Side-chain swaps in a minibinder against a Caldilineaceae phosphatase

The binder covered a patch where a strand lies beside a helical stretch on a phosphatase from unclassified Caldilineaceae. This surface is largely aromatic and aliphatic, with hydroxyls and backbone groups available for hydrogen bonds.

Target sequence: MDIKELAAGNGTIGVTTCPGILATPGDTRSPADRLVADLQNLLDWGTTALVTLLEDVEFEILNVQDLGSTAMAVGMTWIHLPIADHTVPGEWFENLWPPYSTVLCGMLVEGKKVTIHSRSGYERNGMVAARLLIEAGLSADEALAQARTLAADILLDEVRVNWVLKGQSHA

Starting minibinder, 76 residues: MKKLYKKIAEIPKEDNEAFDKAVEYLSQFRIGEITLELPGGLVSAIEDREKGEITFESEDENMALVGKAMVEHLLA

The predicted pose of the binder on its target:
């Protein structure tokens, strides 16, 4: 699977689409086998913690209900912090995020790799990656510049940018 | 489920302000242990008055660190 890499000091943030959803031409594997293979690929790349931003309904839609249990079984820390599509994280996410960010930043300082994924795009995962980069010590300008390399025309709107910039208060 | 949990993180007595606040928080539950259901897994926070420390245990050691950070954050 394709893993986009953002530099976070000593560590790396991997940014991907949902494991298990893409079949290559000629792929005869079952959906379950494809999910395991993609998660094993993330582990082999070096993922210590996998952050899943899918809403609960998206697991069923994408047929990846076993994503979390499989990620843990192959040896990753699995963190599920759902974000509604087409919006910024709400109060529930913000209340939980600081302790997770603290631990994720600690991993990055130690030179470890953290992977963040959403569904098929790069808006939700890019937004969280940019926020984490700021909290890990990058300037807001560098964090946004890095996250914007993930795809064309992401993180341009004021609402998402302002949410990312809240990381300056938590750094 | 009776899985073996590893003790990974702690708030030691030497961090007096954080330790005292954590003890006060945990005492509200009238038990020496609480279990947190967090995104990523269960984390037990256990007060050991004999050693003067609060330990965090989970099946996943990174989640024990999340539990410690969460208690410290709530008490800040």
């Amino acid at each position: 699977m394709d893993i986009k890499e953002l530099a976070a000091g000593n560590g790396t943030i991997g940014v991907t689409t949902c494991p298990g959803i893409l079949a290559t031409p000629g792929d005869t594997r079952s959906p379950a086998d494809r999910l395991v293979a993609d998660l094993q690929n993330l582990l082999d790349w070096g993922t210590t913690a996998l952050v899943t931003l899918l809403e609960d309904v998206e697991f069923e839609i994408l047929n990846v209900q076993d994503l979390g249990s499989t990620a843990m079984a192959v040896g990753m820390t699995w963190i599920h912090l759902p974000i509604a599509d087409h919006t910024v994280p709400g109060e529930w996410f913000e209340n939980l995020w600081p302790p997770y960010s603290t631990v994720l930043c600690g991993m990055l300082v130690e030179g470890k790799k953290v992977t963040i994924h959403s569904r098929s795009g790069y808006e939700r995962n890019g937004m969280v990656a940019a926020r984490l980069l700021i909290e890990a010590g990058l300037s807001a300008d560098e964090a946004l510049a890095q996250a914007r390399t993930l795809a064309a025309d992401i993180l341009l709107d004021e609402v998402r940018v302002n949410w990312v910039l809240k990381g300056q208060s938590h750094a | 489920m009776k899985k073996l949990y590893k003790k990974i993180a702690e708030i030691p007595k030497e961090d007096n302000e954080a330790f005292d606040k954590a003890v006060e928080y945990l005492s509200q539950f009238r038990i020496g242990e609480i279990t947190l259901e967090l995104p990523g897994g269960l984390v037990s926070a256990i007060e050991d008055r004999e050693k003067g420390e609060i330990t965090f245990e989970s099946e996943d050691e990174n989640m024990a660190l999340v539990g410690k950070a969460m208690v410290e954050h709530l008490l800040a």

All structures and outcomes here were computed, and none was tested in the laboratory. In each round, a script made one or two swaps in the best design so far, called the parent.

At the start, the binder's second helix lay along target Pro98, Pro99, Tyr100, Thr102 and Val103. Binder Asp60 and Asn62 both hydrogen-bonded to Thr77 on the target strand, while Pro39, in a binder loop, rested against target Leu81, Trp92 and Tyr100.

Round 1 combined N62D and V66I, and the variant ranked about the same as the parent, which was kept. On the binder's second helix, Asp62 lost the hydrogen bond that asparagine had made to target Thr77, while Ile66 added a contact with target Ile79. The pose shifted, drawing binder Pro39 away from target Leu81 and Tyr100. A loss and a gain may have cancelled.

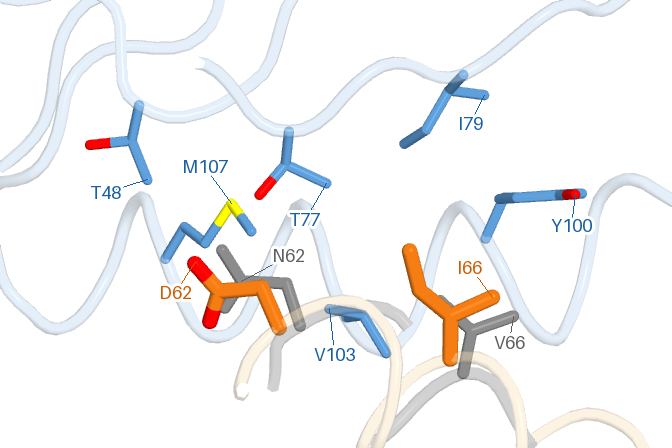
N62D and V66I near target Thr77, Ile79, Tyr100 and Val103, with old side chains gray, new ones orange and target residues blue. In every panel, a dashed line is a polar contact in that particular model; the description keeps to bonds found in a majority of the models.

Round 2 tried G40W and D60T, and the design was predicted to bind far worse. In the parent's loops, Gly40 had grazed target Trp78 and Ile79, and Asp60 had bonded to target Thr77. The variant could not be placed reliably, so crowding by tryptophan and loss of that bond remained only possible causes.

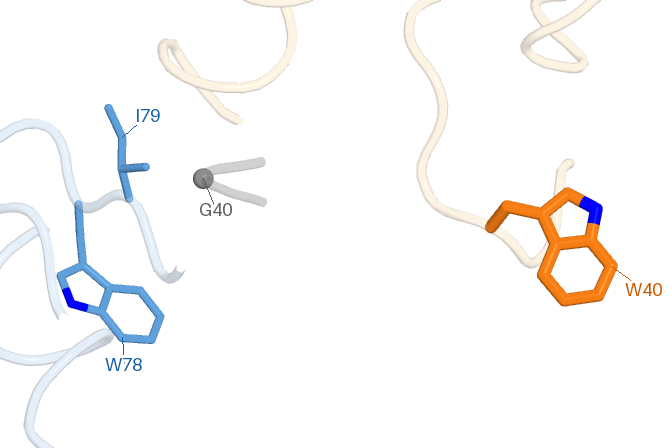
G40W, laid onto the parent's pose, beside target Trp78 and Ile79.

In round 3, D60L alone ranked worse. No dependable pose emerged, but a leucine side chain cannot hydrogen-bond, so giving up the link to target Thr77 was a plausible cost.

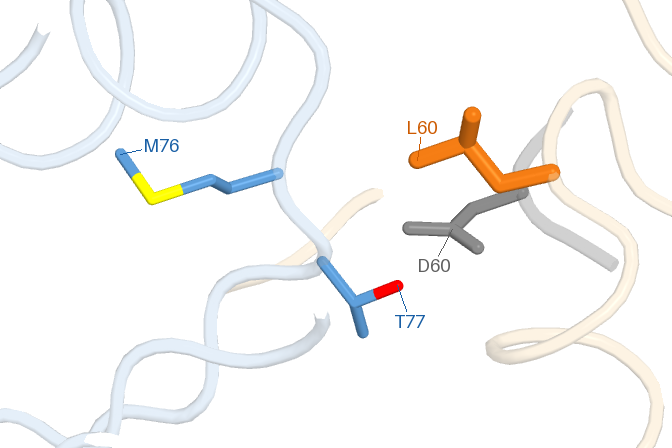
D60L beside target Met76 and Thr77.

Round 4 introduced A69N, which made the design less likely to bind, by the model. Binder Ala69 had sat against target Pro99 and Thr102. The variant's placement was uncertain, though asparagine may have fitted poorly where the two helices met.

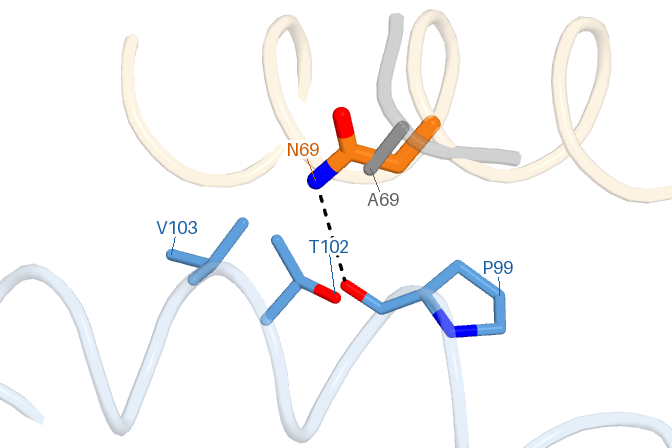
A69N with target Pro99, Thr102 and Val103.

Round 5 tested V66I alone, and it was predicted to bind better. Isoleucine, one carbon larger than valine, kept the contacts with target Tyr100 and Val103 and also reached Ile79, probably filling hydrophobic space between helix and strand. The pose shifted, moving binder Pro39 from target Leu81 and Tyr100 toward Trp78 and His80. This design became the parent, and its result suggested that N62D had offset the same benefit in round 1.

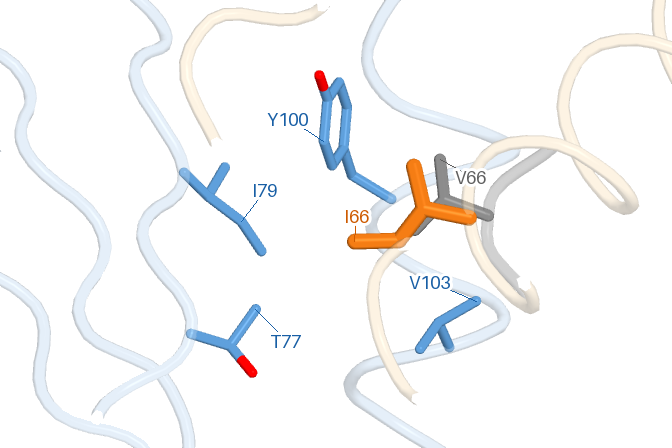
V66I among target Thr77, Ile79, Tyr100 and Val103.

Round 6 paired D60E with L65F and ranked worse. Binder Glu60 still bonded to target Thr77, and Phe65, on the second helix, lay against target Val103 as leucine had. Binder Met63 lost its contact with Thr77, but the contacts did not reveal which swap was responsible.

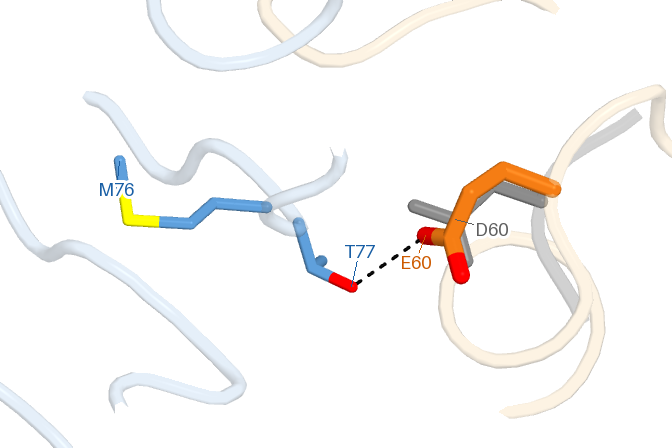
D60E beside target Met76 and Thr77.

Round 7 brought I34N and A69S, and the design was predicted to bind far better. Binder Ser69 stayed against target Pro99, as alanine had, and added a hydrogen bond to its backbone. Binder Pro39 settled back against target Leu81 and Trp92 and recovered its backbone hydrogen bond to Tyr100. Loop position 34 had no lasting target contact before or after. A small hydroxyl reaching the target backbone was the more visible explanation, but neither swap was tested alone. Both were carried forward in the new parent.

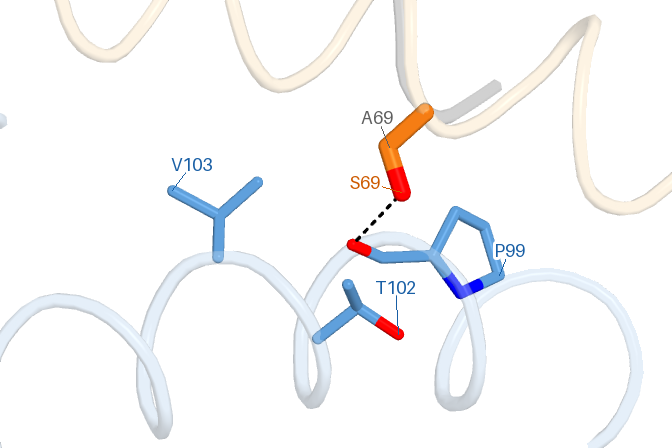
A69S with target Pro99, Thr102 and Val103.

In round 8, S69Y and M70R together ranked far worse. Binder Tyr69 spread across target Pro99, Thr102 and Val103 without serine's backbone bond, and binder Leu65 lost touch with Val103. Arg70 kept methionine's contact with target Pro99 and bonded to the backbone of Leu96. The added contacts may have been outweighed by the lost bond or by bulk wedged between the helices.

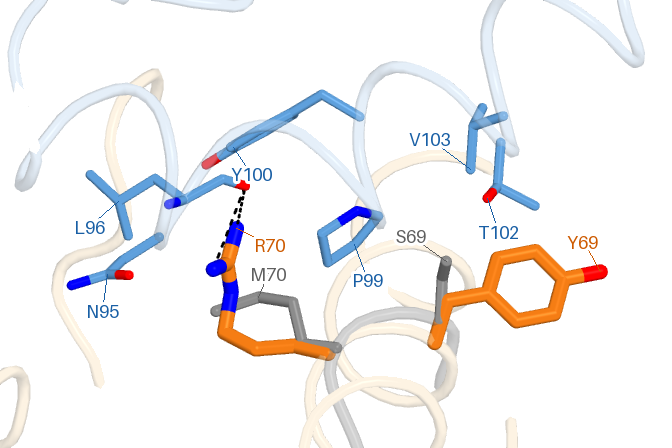
S69Y and M70R with target Leu96, Pro99, Thr102 and Val103.

Round 9 made L38I and D60L, leaving the design far less likely to bind, by the model. Position 38, on a binder strand, only skimmed target Tyr100 with either side chain. Leu60 gave up the bond and packing with target Thr77 and merely brushed Met76. That loss echoed round 3, although L38I may have contributed.

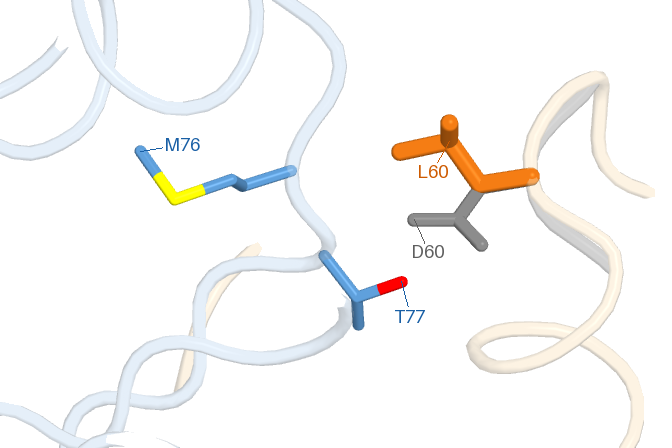
D60L near target Met76 and Thr77.

Round 10 isolated D60E, which was predicted to bind worse. Glutamate preserved the charge, the hydrogen bond and the packing with target Thr77, so the contacts did not explain the drop. Its longer, more flexible side chain may be costlier to hold in place.

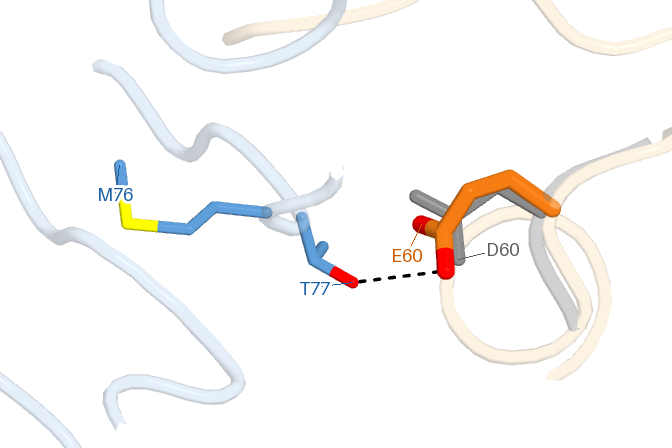
D60E near target Met76 and Thr77.

Round 11 combined P39D and M63K and ranked about level with the parent, so neither was kept. Binder Asp39 traded proline's contacts with target Leu81 and Trp92 for Trp78 and Ile79, and hydrogen-bonded to Tyr100 and the backbone of His80. Binder Lys63 bonded to the backbone of target Trp78, a residue that methionine had hardly reached. New polar bonds may have roughly repaid the lost nonpolar packing.

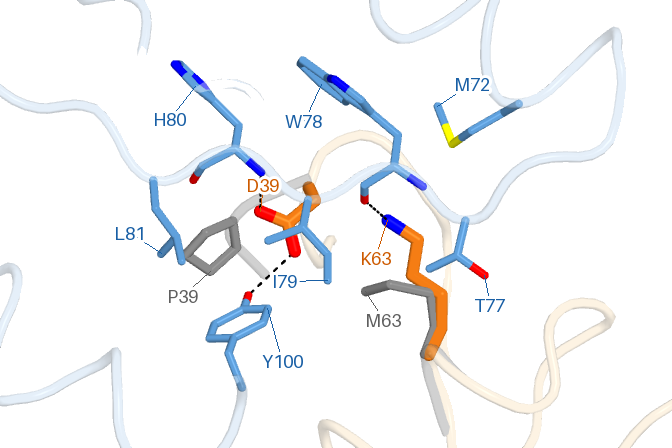
P39D and M63K with target Trp78, Ile79, His80, Leu81 and Tyr100.

In round 12, F29W with L65M was predicted to bind far worse. On the binder's first helix, Trp29 lost phenylalanine's faint contact with target Leu96, while Met65 kept leucine's contact with target Val103. Binder Pro39 slid from target Leu81 and Trp92 toward Trp78 and His80 and lost its bond to Tyr100. This reversed the loop movement of round 7, suggesting an indirect effect of one or both swaps.

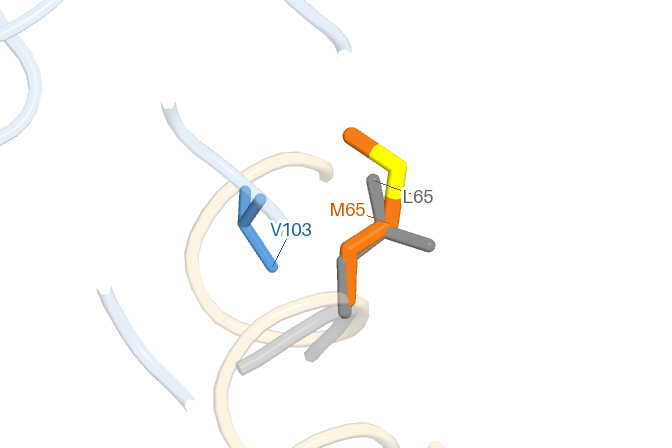
L65M beside target Val103.

Round 13 tried Y25W and D60Q, and the variant ranked worse. Trp25, on the binder's first helix, lay against target Leu96, which tyrosine had only grazed, and binder His73 gained a bond to the backbone of target Pro98. Gln60, however, lost aspartate's bond to target Thr77, which may have outweighed those additions.

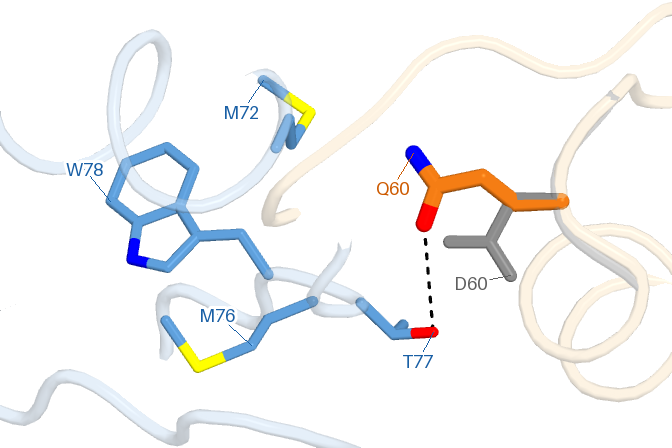
D60Q with target Met72, Met76, Thr77 and Trp78.

Round 14 tested F29Q, and the design was less likely to bind, by the model. Only a marginal contact with target Leu96 disappeared, too little to explain the result. Phenylalanine may instead have supported the binder's own fold.

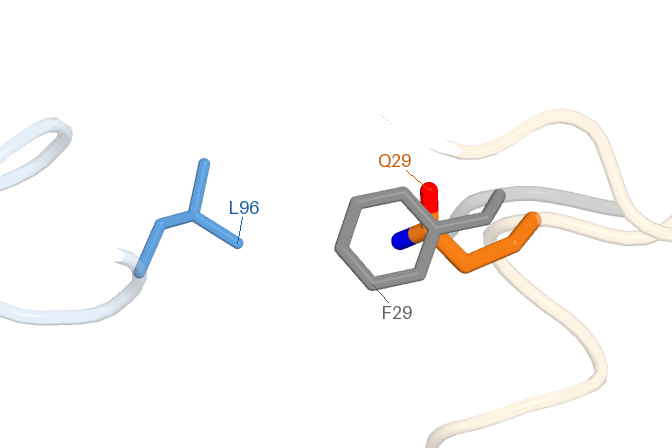
F29Q near target Leu96.

In round 15, D60T alone ranked far worse. Binder Thr60 scarcely reached target Thr77 and made no hydrogen bond to it. The branched, neutral side chain apparently could not reproduce aspartate's geometry, which may also have mattered in round 2.

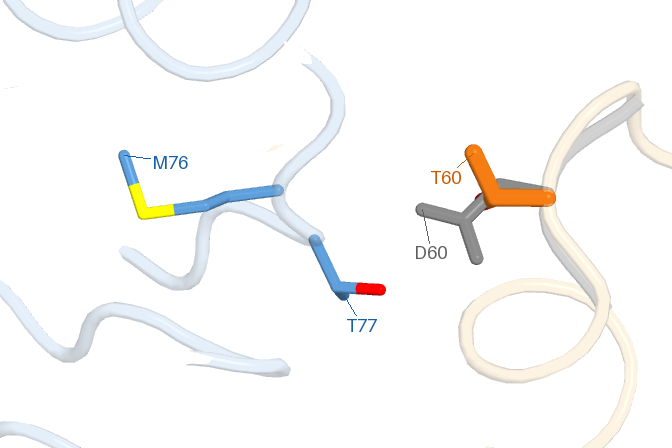
D60T beside target Met76 and Thr77.

The best design was the parent from round 7, carrying I34N, V66I and A69S. It ranked far better than the start, and its interface was predicted with confidence.

Final sequence: MKKLYKKIAEIPKEDNEAFDKAVEYLSQFRIGENTLELPGGLVSAIEDREKGEITFESEDENMALIGKSMVEHLLA

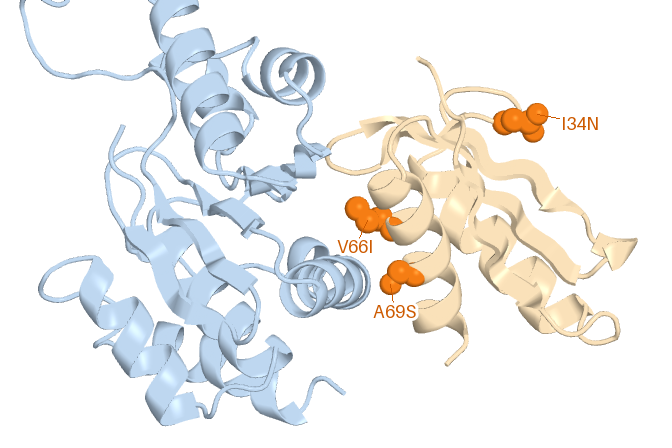
The final complex, with the target pale blue, the binder pale orange and the side chains changed by I34N, V66I and A69S as orange spheres.

For this target, the predictions favored a binder helix with a hydrophobic center and hydrogen bonds on either side. At the center, binder Ile66 reached target Ile79, Tyr100 and Val103, with binder Leu65 alongside. On one side, binder Asp60 and Asn62 held target Thr77. Aspartate outranked leucine, threonine and even glutamate at 60, and asparagine appeared preferable to aspartate at 62. On the other side, a small hydroxyl at 69, gained together with Asn34, bonded to the backbone of target Pro99, while binder Met70 and His73 covered target Pro98 and Pro99.

The predictions also favored keeping binder Phe29 and seating Pro39 against target Leu81, Trp92 and Tyr100, although Asp39 with Lys63 was a comparable alternative. They disfavored replacing Asp60 and placing asparagine at 69. Tryptophan at 29 or 40, phenylalanine or methionine at 65, and tyrosine at 69 with arginine at 70 also looked best avoided, though that evidence came only from paired swaps.